Step notes: a nanobody against a Fur family transcriptional regulator

Target, a Fur family transcriptional regulator from unclassified Algoriphagus: MRNTPARRKILAVITNSDHILSYPEIKALIGEICSRVTIYRVLERLEQEGAIYKVAGVDGTFRFGSQSPKDNRNSYIHFSCNACRSVTKLNEDSVTINGPLMHQIHFSYLSITGLCPECRESQKI

Starting binder, a nanobody, numbered sequentially along the chain shown: QVQLVESGGGLVQAGGSLRLSCAASGFTDPITRMGWYRQAPGKEREFVAAIDLLRDYLYYADSVKGRFTISRDNAKNTVYLQMNSLKPEDTAVYYCAVRVFSFSRGGKYYDYWGQGTQVTVSS

In silico complex, binder last:
């Protein structure tokens, strides 16, 4: 893939973010370097290349996270904050299925909601 | 060059008010967060309030919620902290903090800190 300034910036913000980013968040970080259509083209190519993944969040918006060759591509755990609307990726060991399963799991995507640590501290009274 | 200039500190009696300002200049990378931290003598620096600019969300420490208000002037790249109902426990050096995403420095987040402004609340 051609390494344009737009591609470099979009990949950098997704790869270096502590959060799983929405289009508006990506746009805010990269500024006016390219059009909305160009941003979505780059995102589609990055997903096809396996550099990022795309999921629908609990609110129905698409979000984009980084993907490395060493990542477990069969399991994703996301935490969505009800207050600030941030989405973070949790370690795959953060959730344990208790008890025996008769099922064979090939792929799992888990979306958990609540208050992120920062909002929990900010909204505690 | 990047600069953070705090102002508005001083001495005030308990129950009084102060308004801190922090003017950010020289930033060419996107600012993603602006906020305030404080440090009392002999204590670790602690969070006070912040604005997340990506999600337009405000954060407050429990100890200041309801008394302090953080706001921003988009045109001036300036963040404010309105401090009401001040208590002696609010006595500290208040630091402005700004987080940026730097494309030119390896695509990473960097935190910048002001020099601090003293707030003293007498009983």
């Amino acid at each position: 893939m051609r390494n344009t300034p737009a591609r470099r910036k979009i990949l950098a913000v997704i790869t270096n973010s502590d959060h799983i980013l929405s289009y508006p968040e990506i746009k805010a970080l990269i500024g006016e370097i390219c059009s909305r259509v160009t941003i979505y083209r780059v995102l589609e190519r990055l997903e096809q290349e396996g550099a990022i993944y795309k999921v629908a969040g609990v609110d129905g918006t698409f979000r984009f996270g980084s993907q490395s060759p060493k990542d477990n591509r069969n399991s994703y755990i996301h935490f969505s904050c009800n207050a600030c609307r941030s989405v973070t990726k949790l370690n795959e060991d953060s959730v344990t299925i208790n008890g025996p399963l008769m099922h064979q799991i090939h792929f799992s995507y888990l979306s958990i909601t609540g208050l992120c640590p920062e909002c929990r501290e900010s909204q505690k009274i | 060059q990047v600069q953070l200039v705090e102002s508005g500190g001083g001495l005030v009696q308990a129950g009084g008010s102060l308004r801190l300002s922090c003017a950010a200049s020289g930033f060419t990378d996107p600012i993603t967060r602006m906020g305030w931290y404080r440090q009392a003598p002999g204590k670790e620096r602690e969070f006070v309030a912040a604005i997340d600019l990506l999600r337009d969300y405000l954060y407050y420490a429990d100890s200041v919620k309801g008394r302090f208000t953080i706001s921003r002037d988009n045109a001036k790249n300036t963040v404010y902290l309105q401090m009401n109902s001040l208590k002696p426990e609010d006595t500290a050096v208040y630091y402005c903090a700004v987080r940026v995403f730097s494309f030119s420095r390896g695509g990473k987040y960097y935190d910048y800190w002001g020099q601090g402004t003293q707030v003293t609340v007498s009983s």

The structures and the binding outcomes below are all computed, not measured, and experiments might disagree with them.

Step 1. R33Y on the binder: predicted binding far down vs. the template. R33 sits in CDR1, and in the starting design it forms a salt bridge with the target's E118. With Y33 the model no longer places the binder reliably, so there are no new contacts to read. The likely reason is charge: tyrosine is large and polar but carries no positive charge to pair with E118. The template stays as it was.

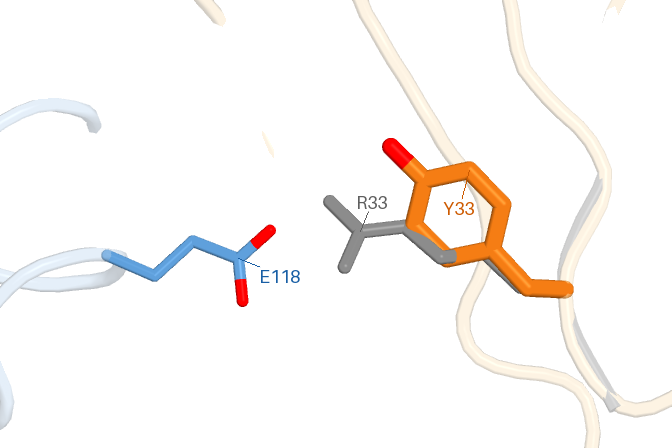
Close-up of R33Y, with the old side chain gray, the new one orange and the target's E118 blue; the variant is laid onto the earlier design's pose. In every panel, a dashed line is a polar contact in that particular model; some don't hold up in repeat predictions, and the text doesn't count them.

Step 2. The effect of G107K on predicted binding is neutral. G107 is in CDR3, where its backbone hydrogen-bonds to the target's N16. K107 has no lasting contact with the target. Nearby, the binder's K108 now rests against N16, while F103 loses its contacts with the target's L29 and I30. The gain and the losses may roughly offset each other, though the contacts alone can't settle that. The mutation is not carried forward.

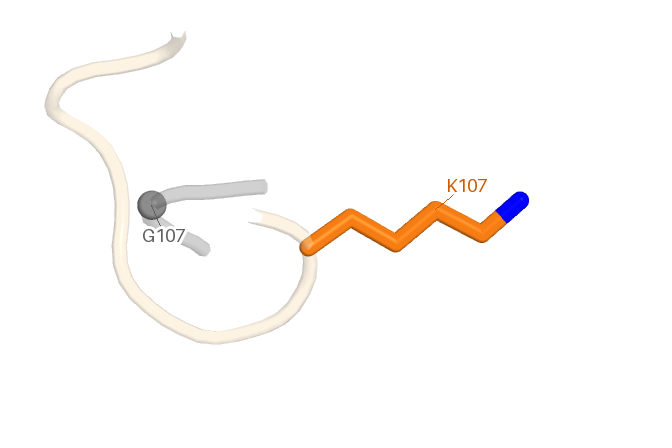
Close-up of G107K, with the old binder laid onto the new pose; no target residue is close enough to be drawn.

Step 3. According to the structural model, L58P increases binding to the target. L58 is in CDR2 and has only a marginal contact with the target's S122; P58 has no lasting contact at all. The contacts therefore don't explain the gain. Proline has a stiffer backbone than leucine, which may help to hold the loop in shape, but that is a guess. L58P joins the template.

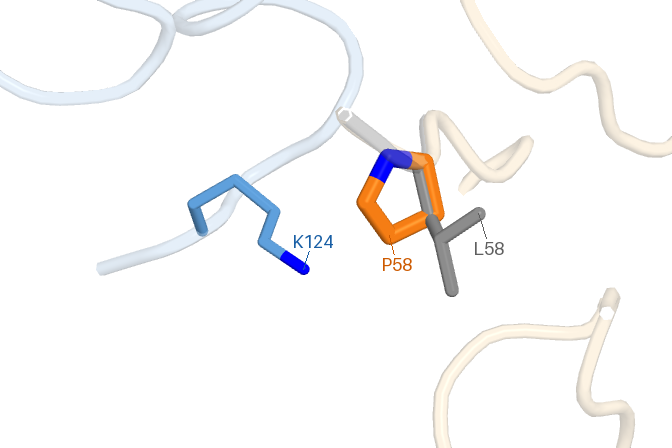
Close-up of L58P, with the target's K124 drawn.

Step 4. Y59D on the binder: predicted binding far down vs. the template. Y59, in CDR2 next to the new proline, lies against the target's E118, C119 and S122. With D59 the model finds no dependable arrangement of the two proteins. Aspartate is small and negatively charged, so it probably gives up the ring's contact surface and also places like charge near E118. The template keeps Y59.

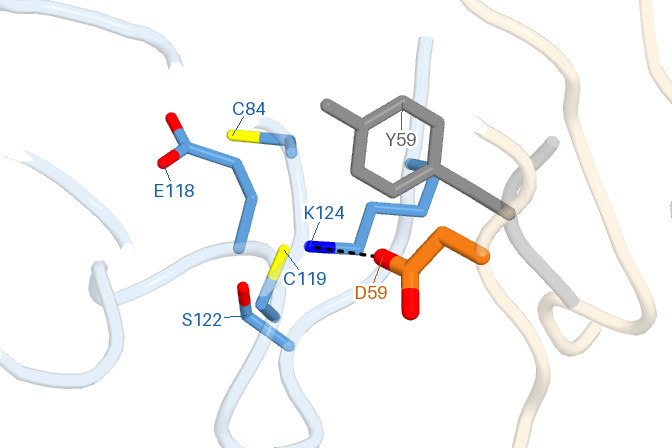
Close-up of Y59D, with the target's C84, E118, C119, S122 and K124 drawn.

Step 5. The effect of F103Y on predicted binding is negative. F103, in CDR3, is in contact with the target's K9, V13, L29 and I30. Y103 keeps K9, picks up A12 and loses the other three. The binder's F101 gains a contact with L29, which evidently doesn't make up the difference. The added hydroxyl is probably a poor fit among greasy side chains such as V13, L29 and I30. F103 stays.

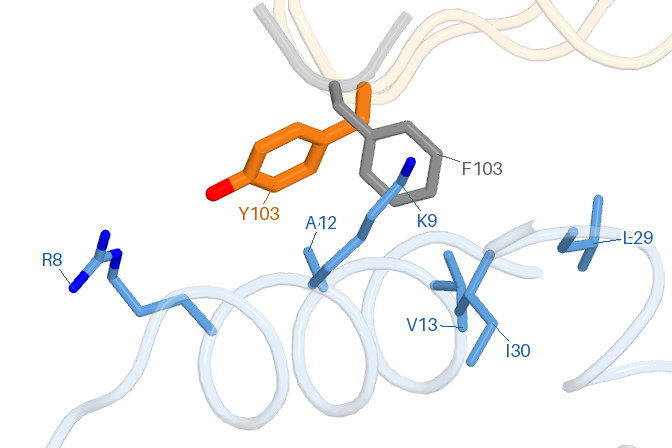
Close-up of F103Y, with the target's R8, K9, A12, V13, L29 and I30 drawn.

Step 6. According to the structural model, K108R leaves binding to the target unaffected. K108 is in CDR3 and has no lasting contact with the target in the template, and R108 has none either. Both side chains are long and positively charged, so a swap between them away from the contact surface would be expected to matter little. The template is unchanged.

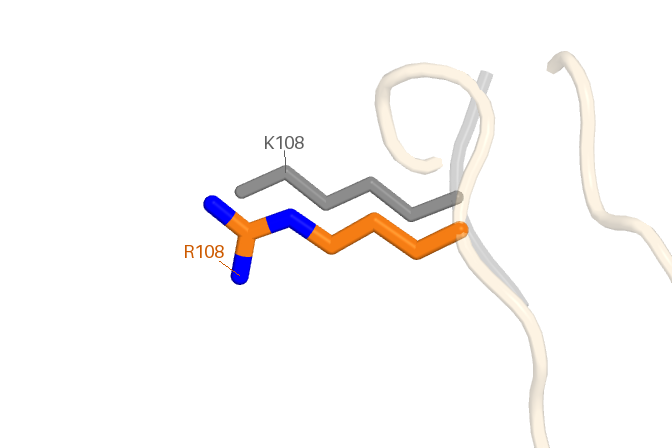
Close-up of K108R; no target residue is close enough to be drawn.

Step 7. Y57M on the binder: predicted binding far down vs. the template. Y57, in CDR2, lies against the target's A83, C84 and C119. With M57 the predicted complex loses any trustworthy placement. Methionine is greasy but has no aromatic ring, so the broad, flat face of the tyrosine is probably what is missed here. Y57 is kept.

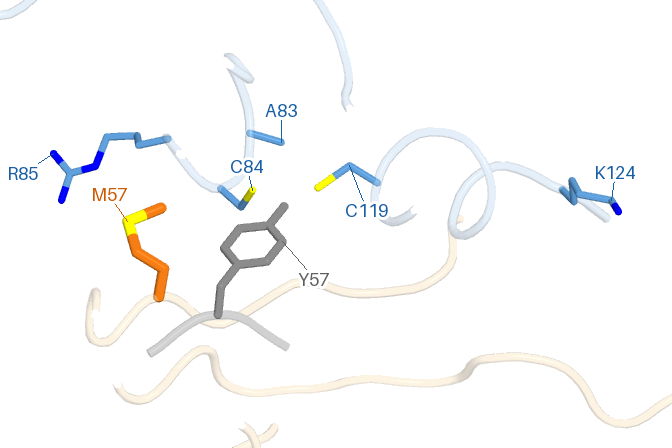
Close-up of Y57M, with the target's A83, C84, R85, C119 and K124 drawn.

Step 8. The effect of R33I on predicted binding is strongly negative. This is the CDR1 position from step 1, where R33 pairs with the target's E118. I33, like Y33 before it, leaves the model without a reliable pose. The two replacements differ in size and shape but both lack a positive charge, which fits the view that the salt bridge matters. R33 remains in the template.

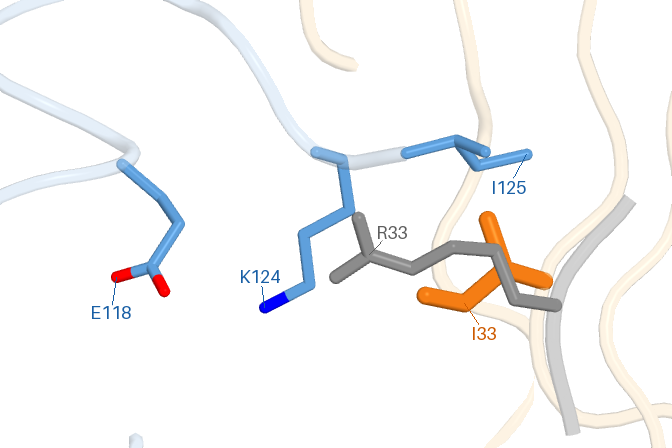
Close-up of R33I, with the target's E118, K124 and I125 drawn.

Step 9. According to the structural model, L54F greatly decreases binding to the target. L54 is in CDR2 and makes a greasy contact with the target's L29. Phenylalanine is greasy too, yet with F54 the binder has no settled position on the target. Since polarity barely changes, the larger, rigid ring is the likelier problem. The template keeps L54.

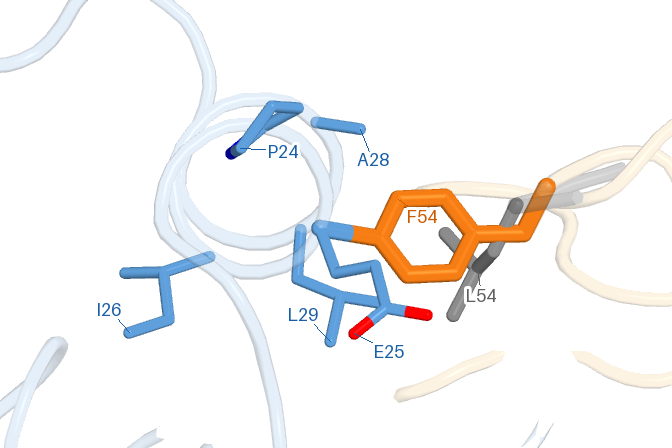
Close-up of L54F, with the target's P24, E25, I26, A28 and L29 drawn.

Step 10. T32G/L54M on the binder: predicted binding far down vs. the template. T32, in CDR1, only grazes the target's L29, whereas L54 sits firmly against it. With G32 and M54 together, the pose can't be trusted. Glycine removes a side chain and loosens the backbone, and methionine is more flexible than leucine; either could contribute, and the pair can't be separated. Neither mutation is kept.

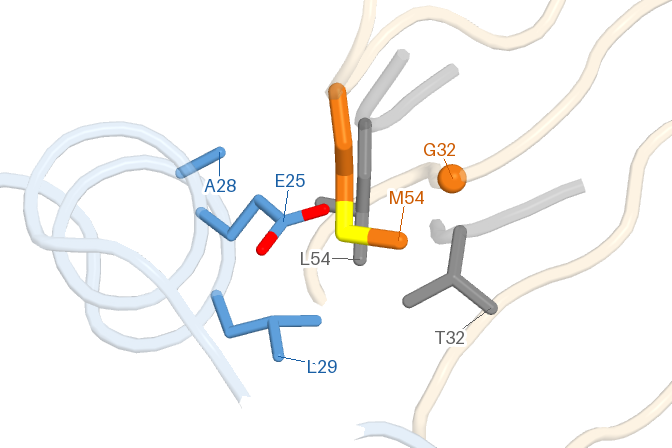
Close-up of T32G and L54M, with the target's E25, A28 and L29 drawn.

Step 11. The effect of Y109F on predicted binding is negative. Y109, in CDR3, lightly touches the target's N16 and S17. F109 sits more squarely on N16, but the binder's F101 loses its own contact with that residue. Losing the hydroxyl probably hurts, because N16 and S17 are both polar. Y109 stays.

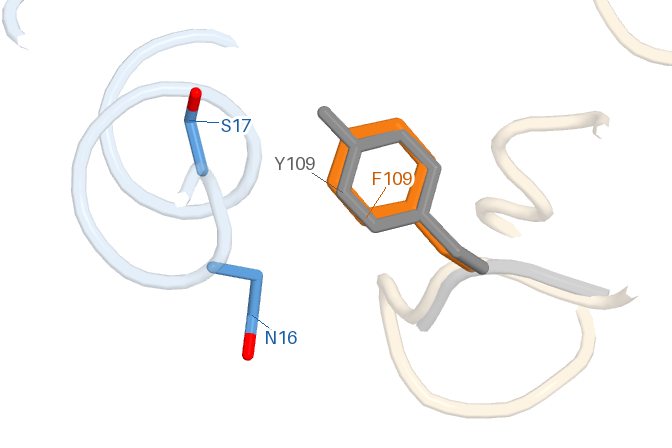
Close-up of Y109F, with the target's N16 and S17 drawn.

Step 12. According to the structural model, Y59F increases binding to the target. This is the CDR2 position where aspartate did so badly in step 4. F59 keeps Y59's contacts with the target's E118 and C119 and exchanges S122 for C84. The side chain of the binder's K65 also gains a hydrogen bond to the backbone of E121. Phenylalanine keeps the ring and drops the hydroxyl, which seems to suit a contact that now includes both cysteines. Y59F joins L58P in the template.

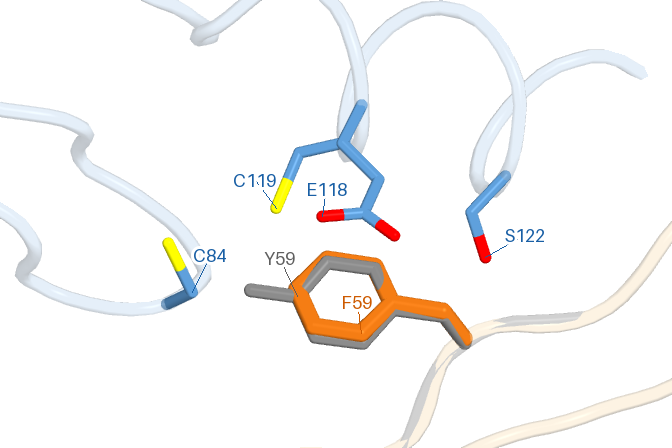
Close-up of Y59F, with the target's C84, E118, C119 and S122 drawn.

Step 13. F103K/Y109L on the binder: predicted binding far down vs. the template. Both positions are in CDR3. F103 touches the target's K9, V13, L29 and I30, and Y109 rests on S17. With K103 and L109 the model offers no dependable pose. Lysine would bring positive charge close to the target's K9 and into greasy surroundings, while leucine lacks tyrosine's ring and hydroxyl. Which of the two does more harm is unknown. The template is unchanged.

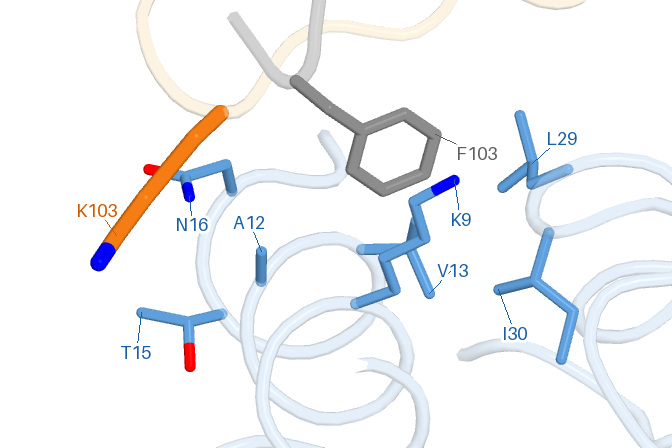
Close-up of F103K, laid onto the earlier design's pose, with the target's K9, A12, V13, T15, N16, L29 and I30 drawn.

Step 14. The effect of L54R on predicted binding is strongly negative. L54 still makes its CDR2 contact with the target's L29. With R54 no convincing placement remains. Arginine is longer than leucine and charged, so it is probably a poor partner for a greasy leucine, even with the target's E25 in the neighbourhood. L54 is retained.

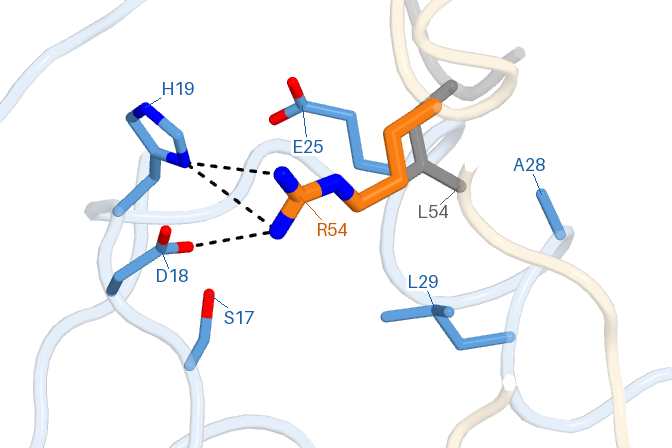
Close-up of L54R, with the target's S17, D18, H19, E25, A28 and L29 drawn.

Step 15. According to the structural model, L54D/F101V greatly decreases binding to the target. L54 meets the target's L29, and F101, in CDR3, lies against A12, V13 and N16. With D54 and V101 the pose is lost. Aspartate puts a negative charge where a greasy side chain was, and valine is much smaller than phenylalanine. Both changes look unfavorable, but their shares can't be told apart. Neither is carried forward.

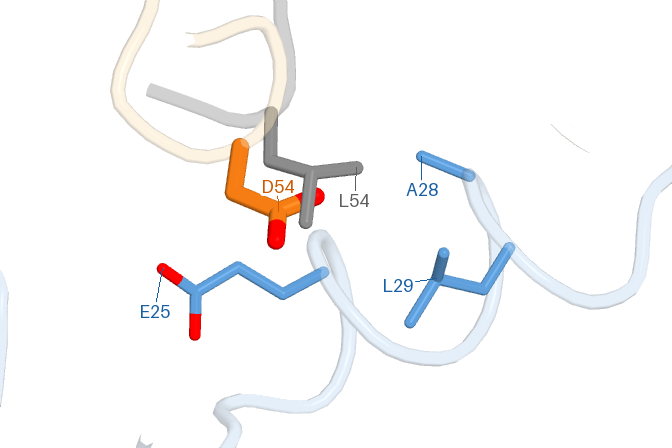
Close-up of L54D, laid onto the earlier design's pose, with the target's E25, A28 and L29 drawn.

Step 16. G107N/D111Y on the binder: predicted binding up vs. the template. Both are in CDR3. N107 keeps the backbone hydrogen bond to the target's N16 and adds a contact with A12, while position 111 has no lasting target contact before or after. Elsewhere, R99 gains a salt bridge with the target's D18, and the side chains of Y109 and R55 gain hydrogen bonds to the backbones of D18 and C84. K65 loses its bonds to the backbones of E121 and K124. The new polar contacts may explain the gain, but credit can't be divided between the two mutations. Both join the template.

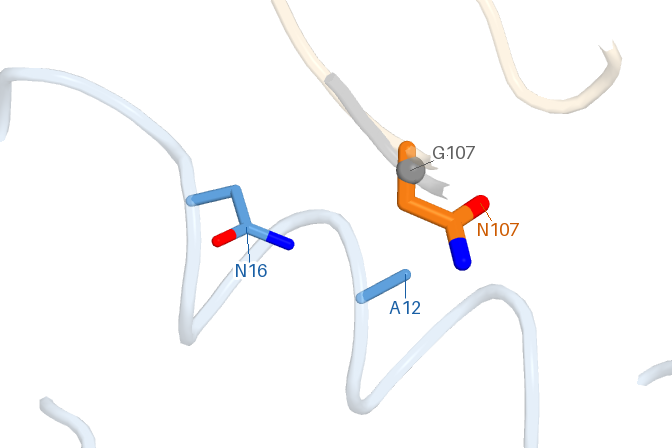
Close-up of G107N, with the target's A12 and N16 drawn.

Step 17. The effect of F103Y on predicted binding is strongly negative. This is the mutation from step 5, now tried with Y59F, G107N and D111Y in place. F103 touches the target's K9, V13 and I30; Y103 keeps only K9 and adds A12. R55 loses its bond to the backbone of C84, and N107 trades its backbone bond to N16 for a packing contact. As before, the extra hydroxyl probably sits badly beside greasy side chains. The template keeps F103.

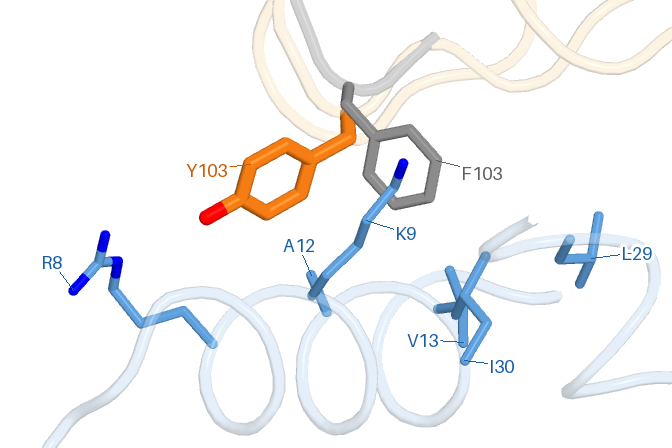
Close-up of F103Y, with the target's R8, K9, A12, V13, L29 and I30 drawn.

The best design overall is the template from step 16, which carries L58P/Y59F/G107N/D111Y. Its predicted binding is far above that of the starting design, though the model is only moderately confident in the interface.

Final binder: QVQLVESGGGLVQAGGSLRLSCAASGFTDPITRMGWYRQAPGKEREFVAAIDLLRDYPFYADSVKGRFTISRDNAKNTVYLQMNSLKPEDTAVYYCAVRVFSFSRGNKYYYYWGQGTQVTVSS

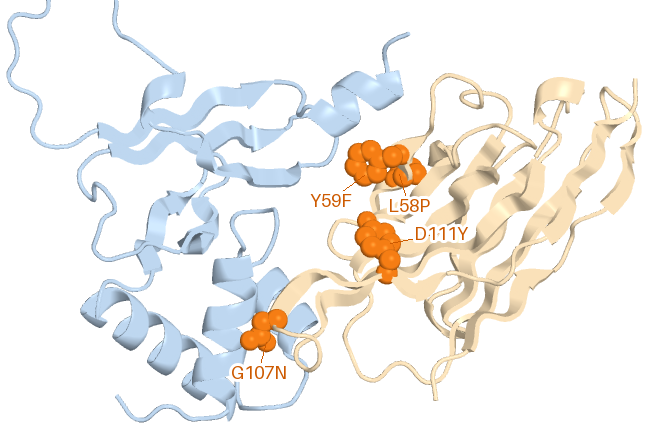
The whole final complex, with the target pale blue, the binder pale orange and the side chains that differ from the start shown as orange spheres.

For this target, the predictions favor a positive charge at position 33, facing E118; both uncharged replacements fail badly, and lysine is untested. Position 54 favors leucine against L29: phenylalanine and arginine each fail alone, while methionine and aspartate fail only in pairs, so the case against those two is weaker. Aromatic rings are favored at 57 and 59, near C84 and C119, with phenylalanine ahead of tyrosine at 59 and a negative charge there best avoided. Position 103 favors phenylalanine beside V13 and I30, since tyrosine loses out in two different templates. Position 109 favors tyrosine, whose hydroxyl suits the polar stretch around S17 and D18. N107 and Y111 are favored as a pair, with no evidence for either alone, and F101 is best kept, though valine was tried there only alongside a change at 54. Proline at 58 helps for reasons the contacts don't show.